# Fitting a nanobody to TerW

A methionine in a loop of TerW, a tellurium resistance protein, sits where two loops of a designed nanobody, CDR2 and CDR3, close in on their target.

The target sequence: MLLSPKQFRNFKLTLLLSHGKPVSKARIIRELNCSEPTLTRALRELRDLYCADIRFSKIGITYQLVDKGMLTKKDVKRIEELLAQHLSLKAEEATSHVFLDKEKKKPVSLSLRMSVIRKIDGLSHRLETTRSEIVEMVVDRFIEMLLKETLNSESPKQKMP

The starting nanobody: QVQLVESGGGLVQAGGTLKLSCAASGSTSSISGMAWYRQAPGKQRELVASINSEGSINYADSVKGRFTISKDNAENTLYLRMNSLKPEDTAVYYCKALRLLDDSTVSYWGQGTQVTVSS

Folding the sequences together gives this model.
């Protein structure tokens, strides 16, 4: 299963700090491919989730997990496995991109209610096209309408059922 | 899915003692850590104490030496013994559990129990 960008960053950050030795801010930013504000948020989330003590050193410009809080060795091992699985799936995706034509399509896995899947399959059958084409068509047709409804909400504290 | 139910709160005079309990039920075998938080009126929720499945314990500075966290693994119940209570300890106390899932780490919260310390 592919991790979201946020899940990946949070797991990668946890793994980088998990040995308890100082890790440079520059290395963390490079490994996470993120901005400093994003790193600050990820550190806050990690501290909050595990009740962990992560300290900054101005001398080395490093972060160090000095107290793991609730983080366990089992957690770290599981995170390693999840990251390895994610990287394996990314490698398969990159290989697939090379062998397919130059269209910029990306595989996406979704969990949908069966009633929604049946609607997609019904239209796919009627139009003799793929599930992917149906999803793209629906998004193209209705995403603008949803954006307008969100932006046209001039009284946001009303309109509850 | 994990459910957490706190109990043991109440009204106590300054200097008194209370023992909070948090009973965990459901998918408890994958709980990797538990914690007590508190929230006083008009303040942000703060960590009070935490314990993980490896036995590591942490306390907030404001409660060190006065509060003791413990867990009964057989009953899946987290405890907080609060001694030498002060009016500043007045808050709603929440139990938190950290659970490892296949693709995520998630937290569960109880409904809270009120602790009121009168002068």

Numbering is sequential along each chain, with no antibody scheme. That methionine, Met70, touches the nanobody's Ser50, Asn52 and Leu98. TerW's Leu49 and Tyr50 extend the hydrophobic surface, while its Asp67 and Arg78 offer polar partners. All structures here are computed, and each effect on binding is a judgment drawn from a modelled interface, not a measurement.

## 1. Positions 51, 56 and 99

Is predicted binding preserved, improved or reduced after changing the nanobody's isoleucine 51 to tyrosine, serine 56 to lysine and arginine 99 to lysine? Improved, and all three carry forward.

In CDR2, Ser56 only grazes TerW's Gly69, whereas Lys56 forms a salt bridge with its Asp67. Position 51 still just brushes the target, and position 99 in CDR3 has no lasting partner either way. The charge pair is the likeliest explanation, but no substitution is tested alone.

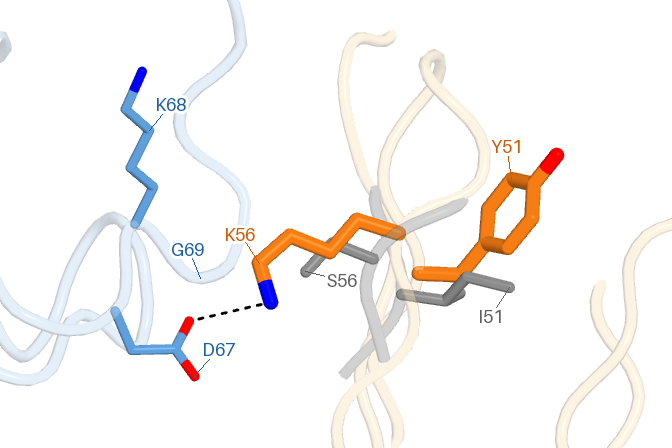
Serine 56 to lysine and isoleucine 51 to tyrosine near TerW's Asp67, Lys68 and Gly69, with old side chains gray, new ones orange and target residues blue. These views use one predicted model apiece and draw its polar contacts as dashes; only those that persist from model to model count as bonds in the text.

## 2. Positions 32, 33 and 96

What is the computed effect of serine 32 to arginine, glycine 33 to tyrosine and lysine 96 to tyrosine? Strongly negative.

Beforehand, both CDR1 residues skim TerW's Met70, and Lys96 in CDR3 hydrogen-bonds to the target backbone at Asp48 and Leu49. Afterward, the nanobody cannot be placed reliably, and this round cannot apportion the blame.

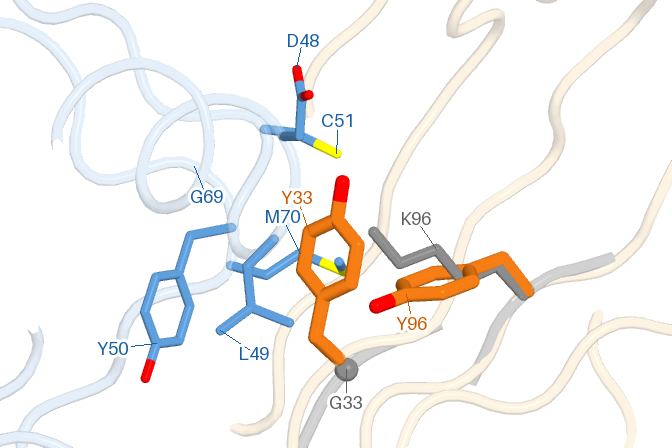
Lysine 96 to tyrosine and glycine 33 to tyrosine, overlaid on the earlier pose near TerW's Asp48, Leu49 and Met70.

## 3. Position 101

What is the verdict on leucine 101 to valine? Unfavorable: weaker predicted binding.

This CDR3 leucine lightly touches TerW's Arg78, while valine holds no contact. The nanobody also loses Asp102's salt bridge to Arg78 and Thr105's packing against target Tyr50. Valine branches close to the backbone and may reshape the loop.

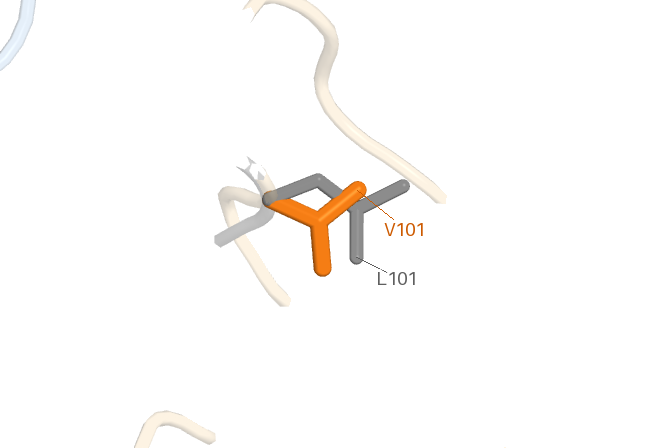
Leucine 101 to valine, with no target residue close enough to draw.

## 4. Position 33

Which way does modelled affinity move with glycine 33 to aspartate? Sharply downward.

Glycine lies just against TerW's Met70, and with aspartate no dependable complex emerges. There may be too little room for a side chain.

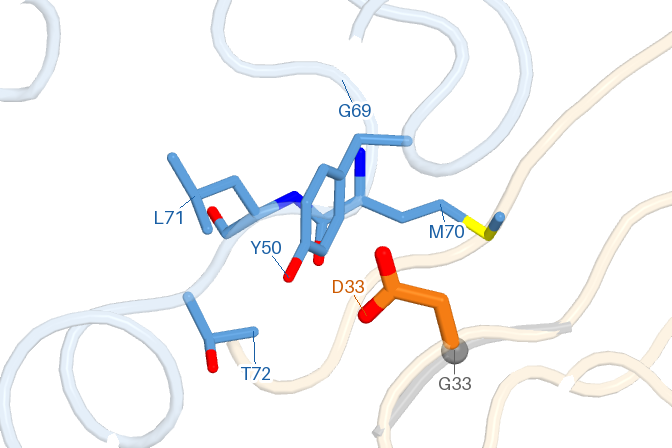
Glycine 33 to aspartate, overlaid on the earlier pose near TerW's Tyr50, Met70 and Thr72.

## 5. Position 102

Does aspartate 102 to tyrosine preserve, improve or reduce predicted binding? It reduces it.

Asp102 in CDR3 holds TerW's Arg78 through a salt bridge and a backbone hydrogen bond. Tyrosine instead hydrogen-bonds to target Gln85, apparently a poor exchange for paired charges.

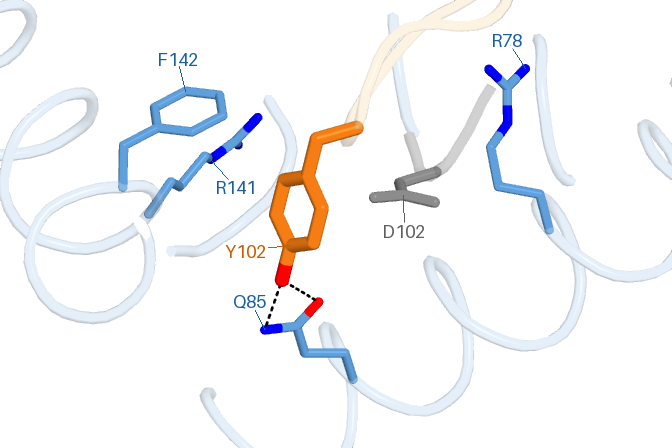
Aspartate 102 to tyrosine, with TerW's Arg78 and Gln85.

## 6. Position 96

What is the predicted effect of lysine 96 to arginine? Positive, making this the best design so far.

Lysine hydrogen-bonds to the backbone of TerW's Asp48 and Leu49. Arginine keeps the Leu49 bond and also packs against that residue, perhaps helped by its broad, flat tip. Elsewhere, the nanobody's Ser32 gains a hydrogen bond to target Asp75 and its Leu100 reaches target Phe11 and Ile79, although its Asp103 loses a backbone bond to target Gln7.

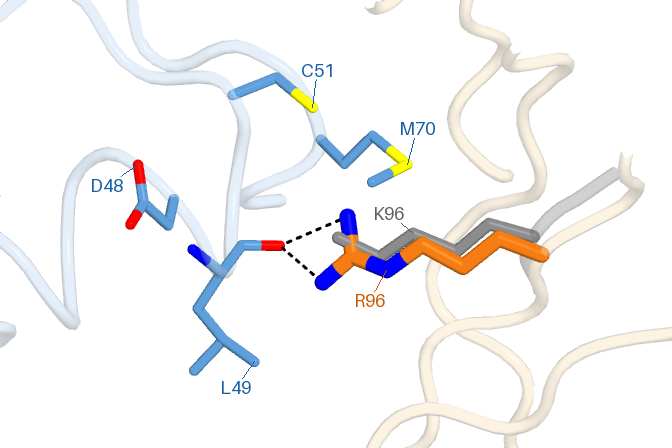
Lysine 96 to arginine beside TerW's Asp48, Leu49 and Met70.

## 7. Position 102

How does the binding verdict fall for aspartate 102 to phenylalanine? Unfavorably: binding is expected to weaken.

Aspartate pairs with TerW's Arg78 and rests against its Leu82. Phenylalanine touches target Met1 and makes a backbone bond to Arg78, but cannot form the salt bridge. Both aromatic replacements fare worse, suggesting that the charge matters.

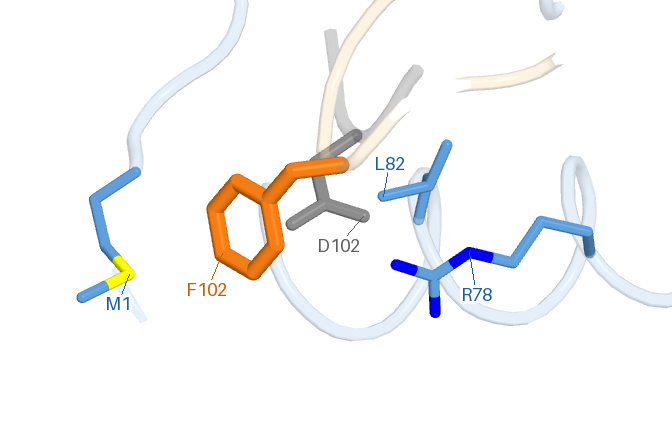
Aspartate 102 to phenylalanine, with TerW's Met1, Arg78 and Leu82.

## 8. Positions 54, 98 and 102

Where does predicted affinity go with glutamate 54 to leucine, leucine 98 to glycine and aspartate 102 to serine? Far downward.

Before the change, Glu54 in CDR2 hydrogen-bonds to the backbone of TerW's Lys73 and Lys74, Leu98 in CDR3 covers the hydrophobic patch, and Asp102 pairs with target Arg78. The variant has no trustworthy pose, and any of these substitutions could be responsible.

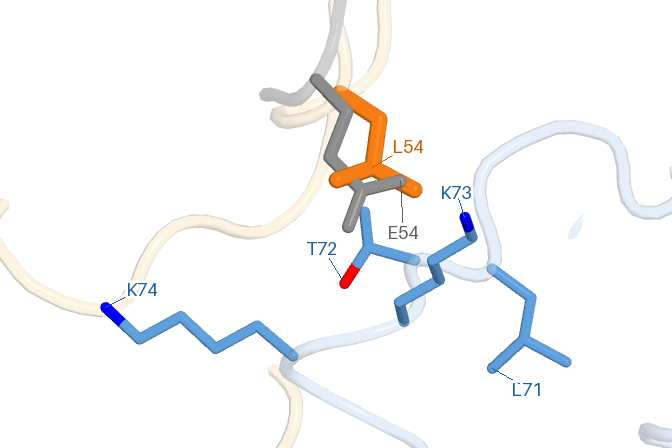
Glutamate 54 to leucine, overlaid on the earlier pose near TerW's Thr72, Lys73 and Lys74.

## 9. Position 52

Is computed binding preserved, improved or reduced following asparagine 52 to glutamine? Preserved, and asparagine stays.

Both amides lie against TerW's Met70 and Thr72. The longer glutamine adds a hydrogen bond from CDR2 to the target's Leu71 backbone, with no evident benefit.

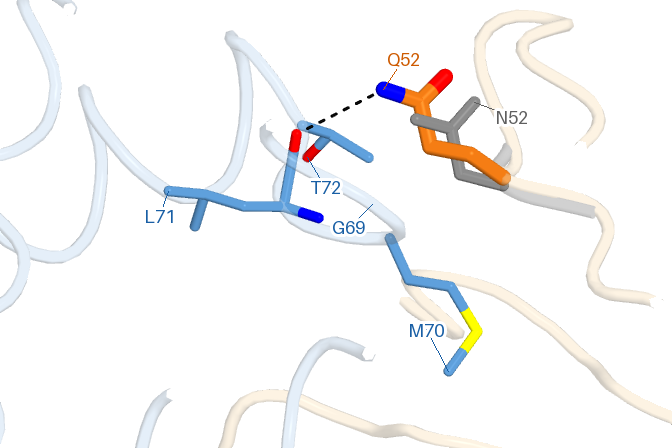
Asparagine 52 to glutamine beside TerW's Met70, Leu71 and Thr72.

## 10. Position 33

What effect is predicted for glycine 33 to tyrosine alone? A strongly negative one.

Glycine's glancing contact with TerW's Met70 gives way to an uncertain placement of the whole nanobody. This substitution could by itself account for round 2. With both aspartate and tyrosine faring badly, crowding is a plausible cause.

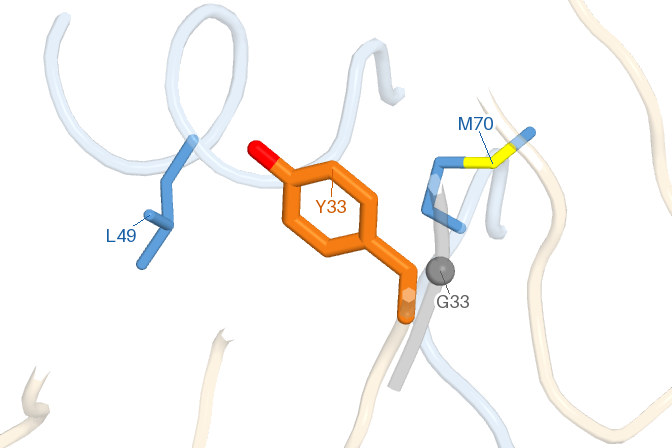
Glycine 33 to tyrosine, with TerW's Leu49 and Met70.

## 11. Position 105

What is the binding verdict on threonine 105 to tryptophan? Favorable: predicted binding strengthens, and tryptophan carries forward.

This CDR3 threonine contacts TerW's Leu49 and Tyr50 and hydrogen-bonds to the latter. Tryptophan does the same while extending to target Leu71 and Asp75, so its large ring probably fills the surface better. The nanobody's Arg96, Asp102 and Asp103 also gain hydrogen bonds, while its Ser50 and Leu100 give up some packing.

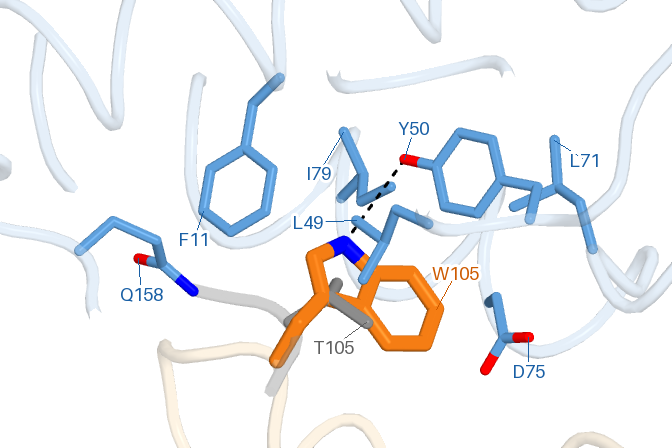
Threonine 105 to tryptophan among TerW's Leu49, Tyr50, Leu71 and Asp75.

## 12. Position 105

In which direction does computed affinity move with tryptophan 105 to aspartate? Steeply downward.

Aspartate retains none of the ring's steady contacts. A short, charged side chain probably suits this largely hydrophobic patch poorly, and TerW's Asp75 may repel it.

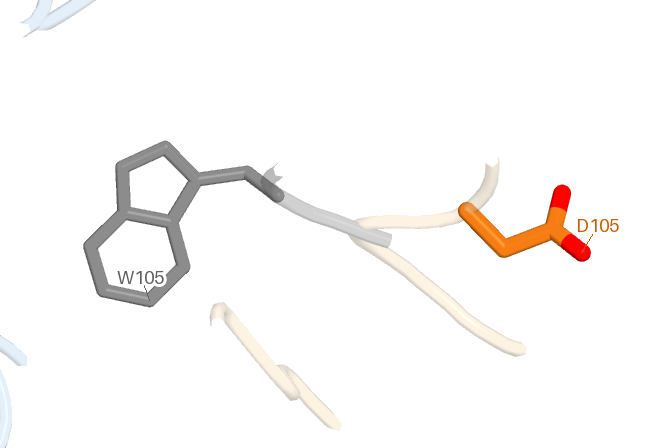
Tryptophan 105 to aspartate, with the old binder overlaid on the new pose and no target residue close enough to draw.

## 13. Position 98

Does leucine 98 to isoleucine leave modelled binding preserved, improved or reduced? Preserved, so leucine remains.

Leucine spans TerW's Leu49, Tyr50 and Met70, while isoleucine reaches only Met70. New packing against that methionine by the nanobody's Ala35 and Ser50 may compensate.

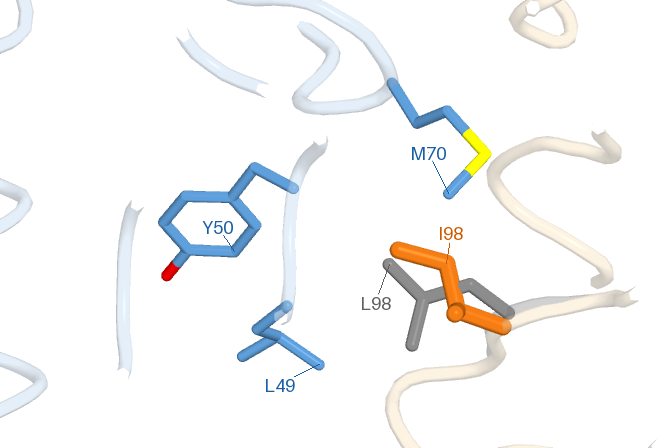
Leucine 98 to isoleucine beside TerW's Leu49, Tyr50 and Met70.

## 14. Position 56

What is the expected effect of lysine 56 to arginine? Neutral, and lysine is kept.

Either forms the salt bridge to TerW's Asp67, and arginine also leans on target Gly69. The shared positive charge seems to matter more than shape.

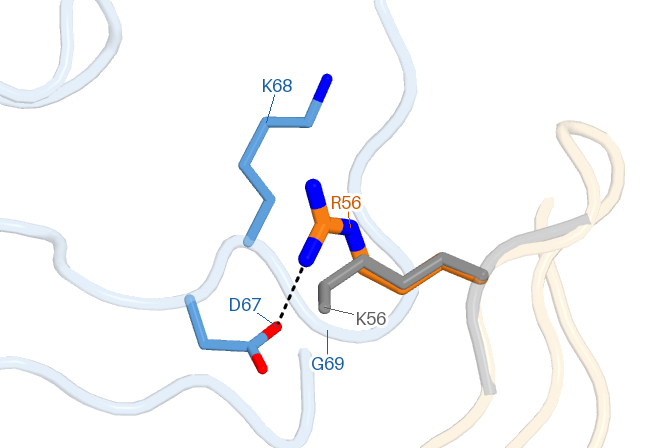
Lysine 56 to arginine near TerW's Asp67, Lys68 and Gly69.

## 15. Position 107

What verdict does serine 107 to asparagine receive? Indifferent: no real change in predicted binding, so serine stays.

This CDR3 serine has no regular partner, and asparagine merely brushes TerW's Leu49, as might be expected at the interface's edge.

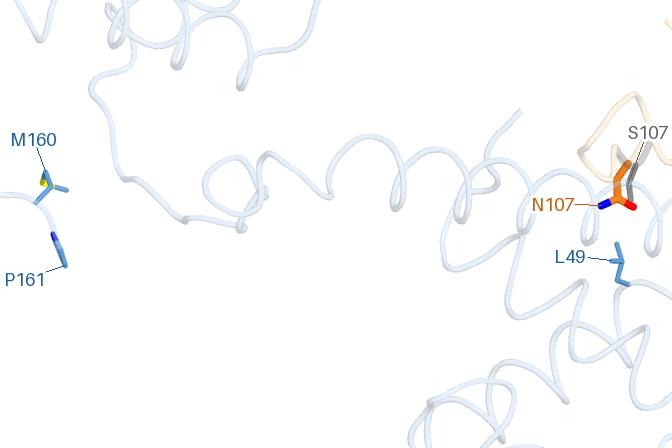
Serine 107 to asparagine, with TerW's Leu49, Met160 and Pro161.

## What TerW wants from a binder

The best design overall comes from round 11, with a confidently modelled interface and far better predicted binding than the start. It carries Tyr51, Lys56, Arg96, Lys99 and Trp105.

Its sequence: QVQLVESGGGLVQAGGTLKLSCAASGSTSSISGMAWYRQAPGKQRELVASYNSEGKINYADSVKGRFTISKDNAENTLYLRMNSLKPEDTAVYYCRALKLLDDSWVSYWGQGTQVTVSS

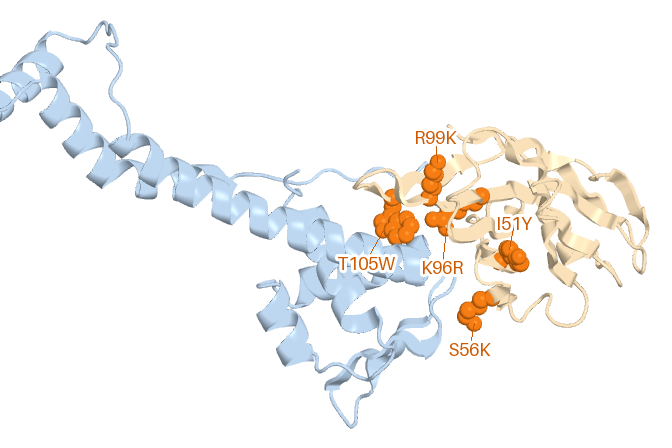
The final complex, with TerW pale blue, the nanobody pale orange and side chains that differ from the start as orange spheres.

The predictions favor hydrophobic cover for TerW's Leu49, Tyr50, Met70 and Leu71, supplied by tryptophan at nanobody position 105 and leucine or isoleucine at 98. Around that core they favor arginine at 96 against the target backbone and aspartate at 102 beside target Arg78. They accept either lysine or arginine at 56 opposite target Asp67, and either amide at 52. The nanobody's Glu54, Asn58 and Leu100 also hold the interface, though none is tested alone.

The same predictions argue for keeping the nanobody's Gly33 and Leu101, and for avoiding aromatics at 102 and aspartate at 105. Gly33 and Leu101 hardly touch TerW, so sparse contact does not make a position safe to change.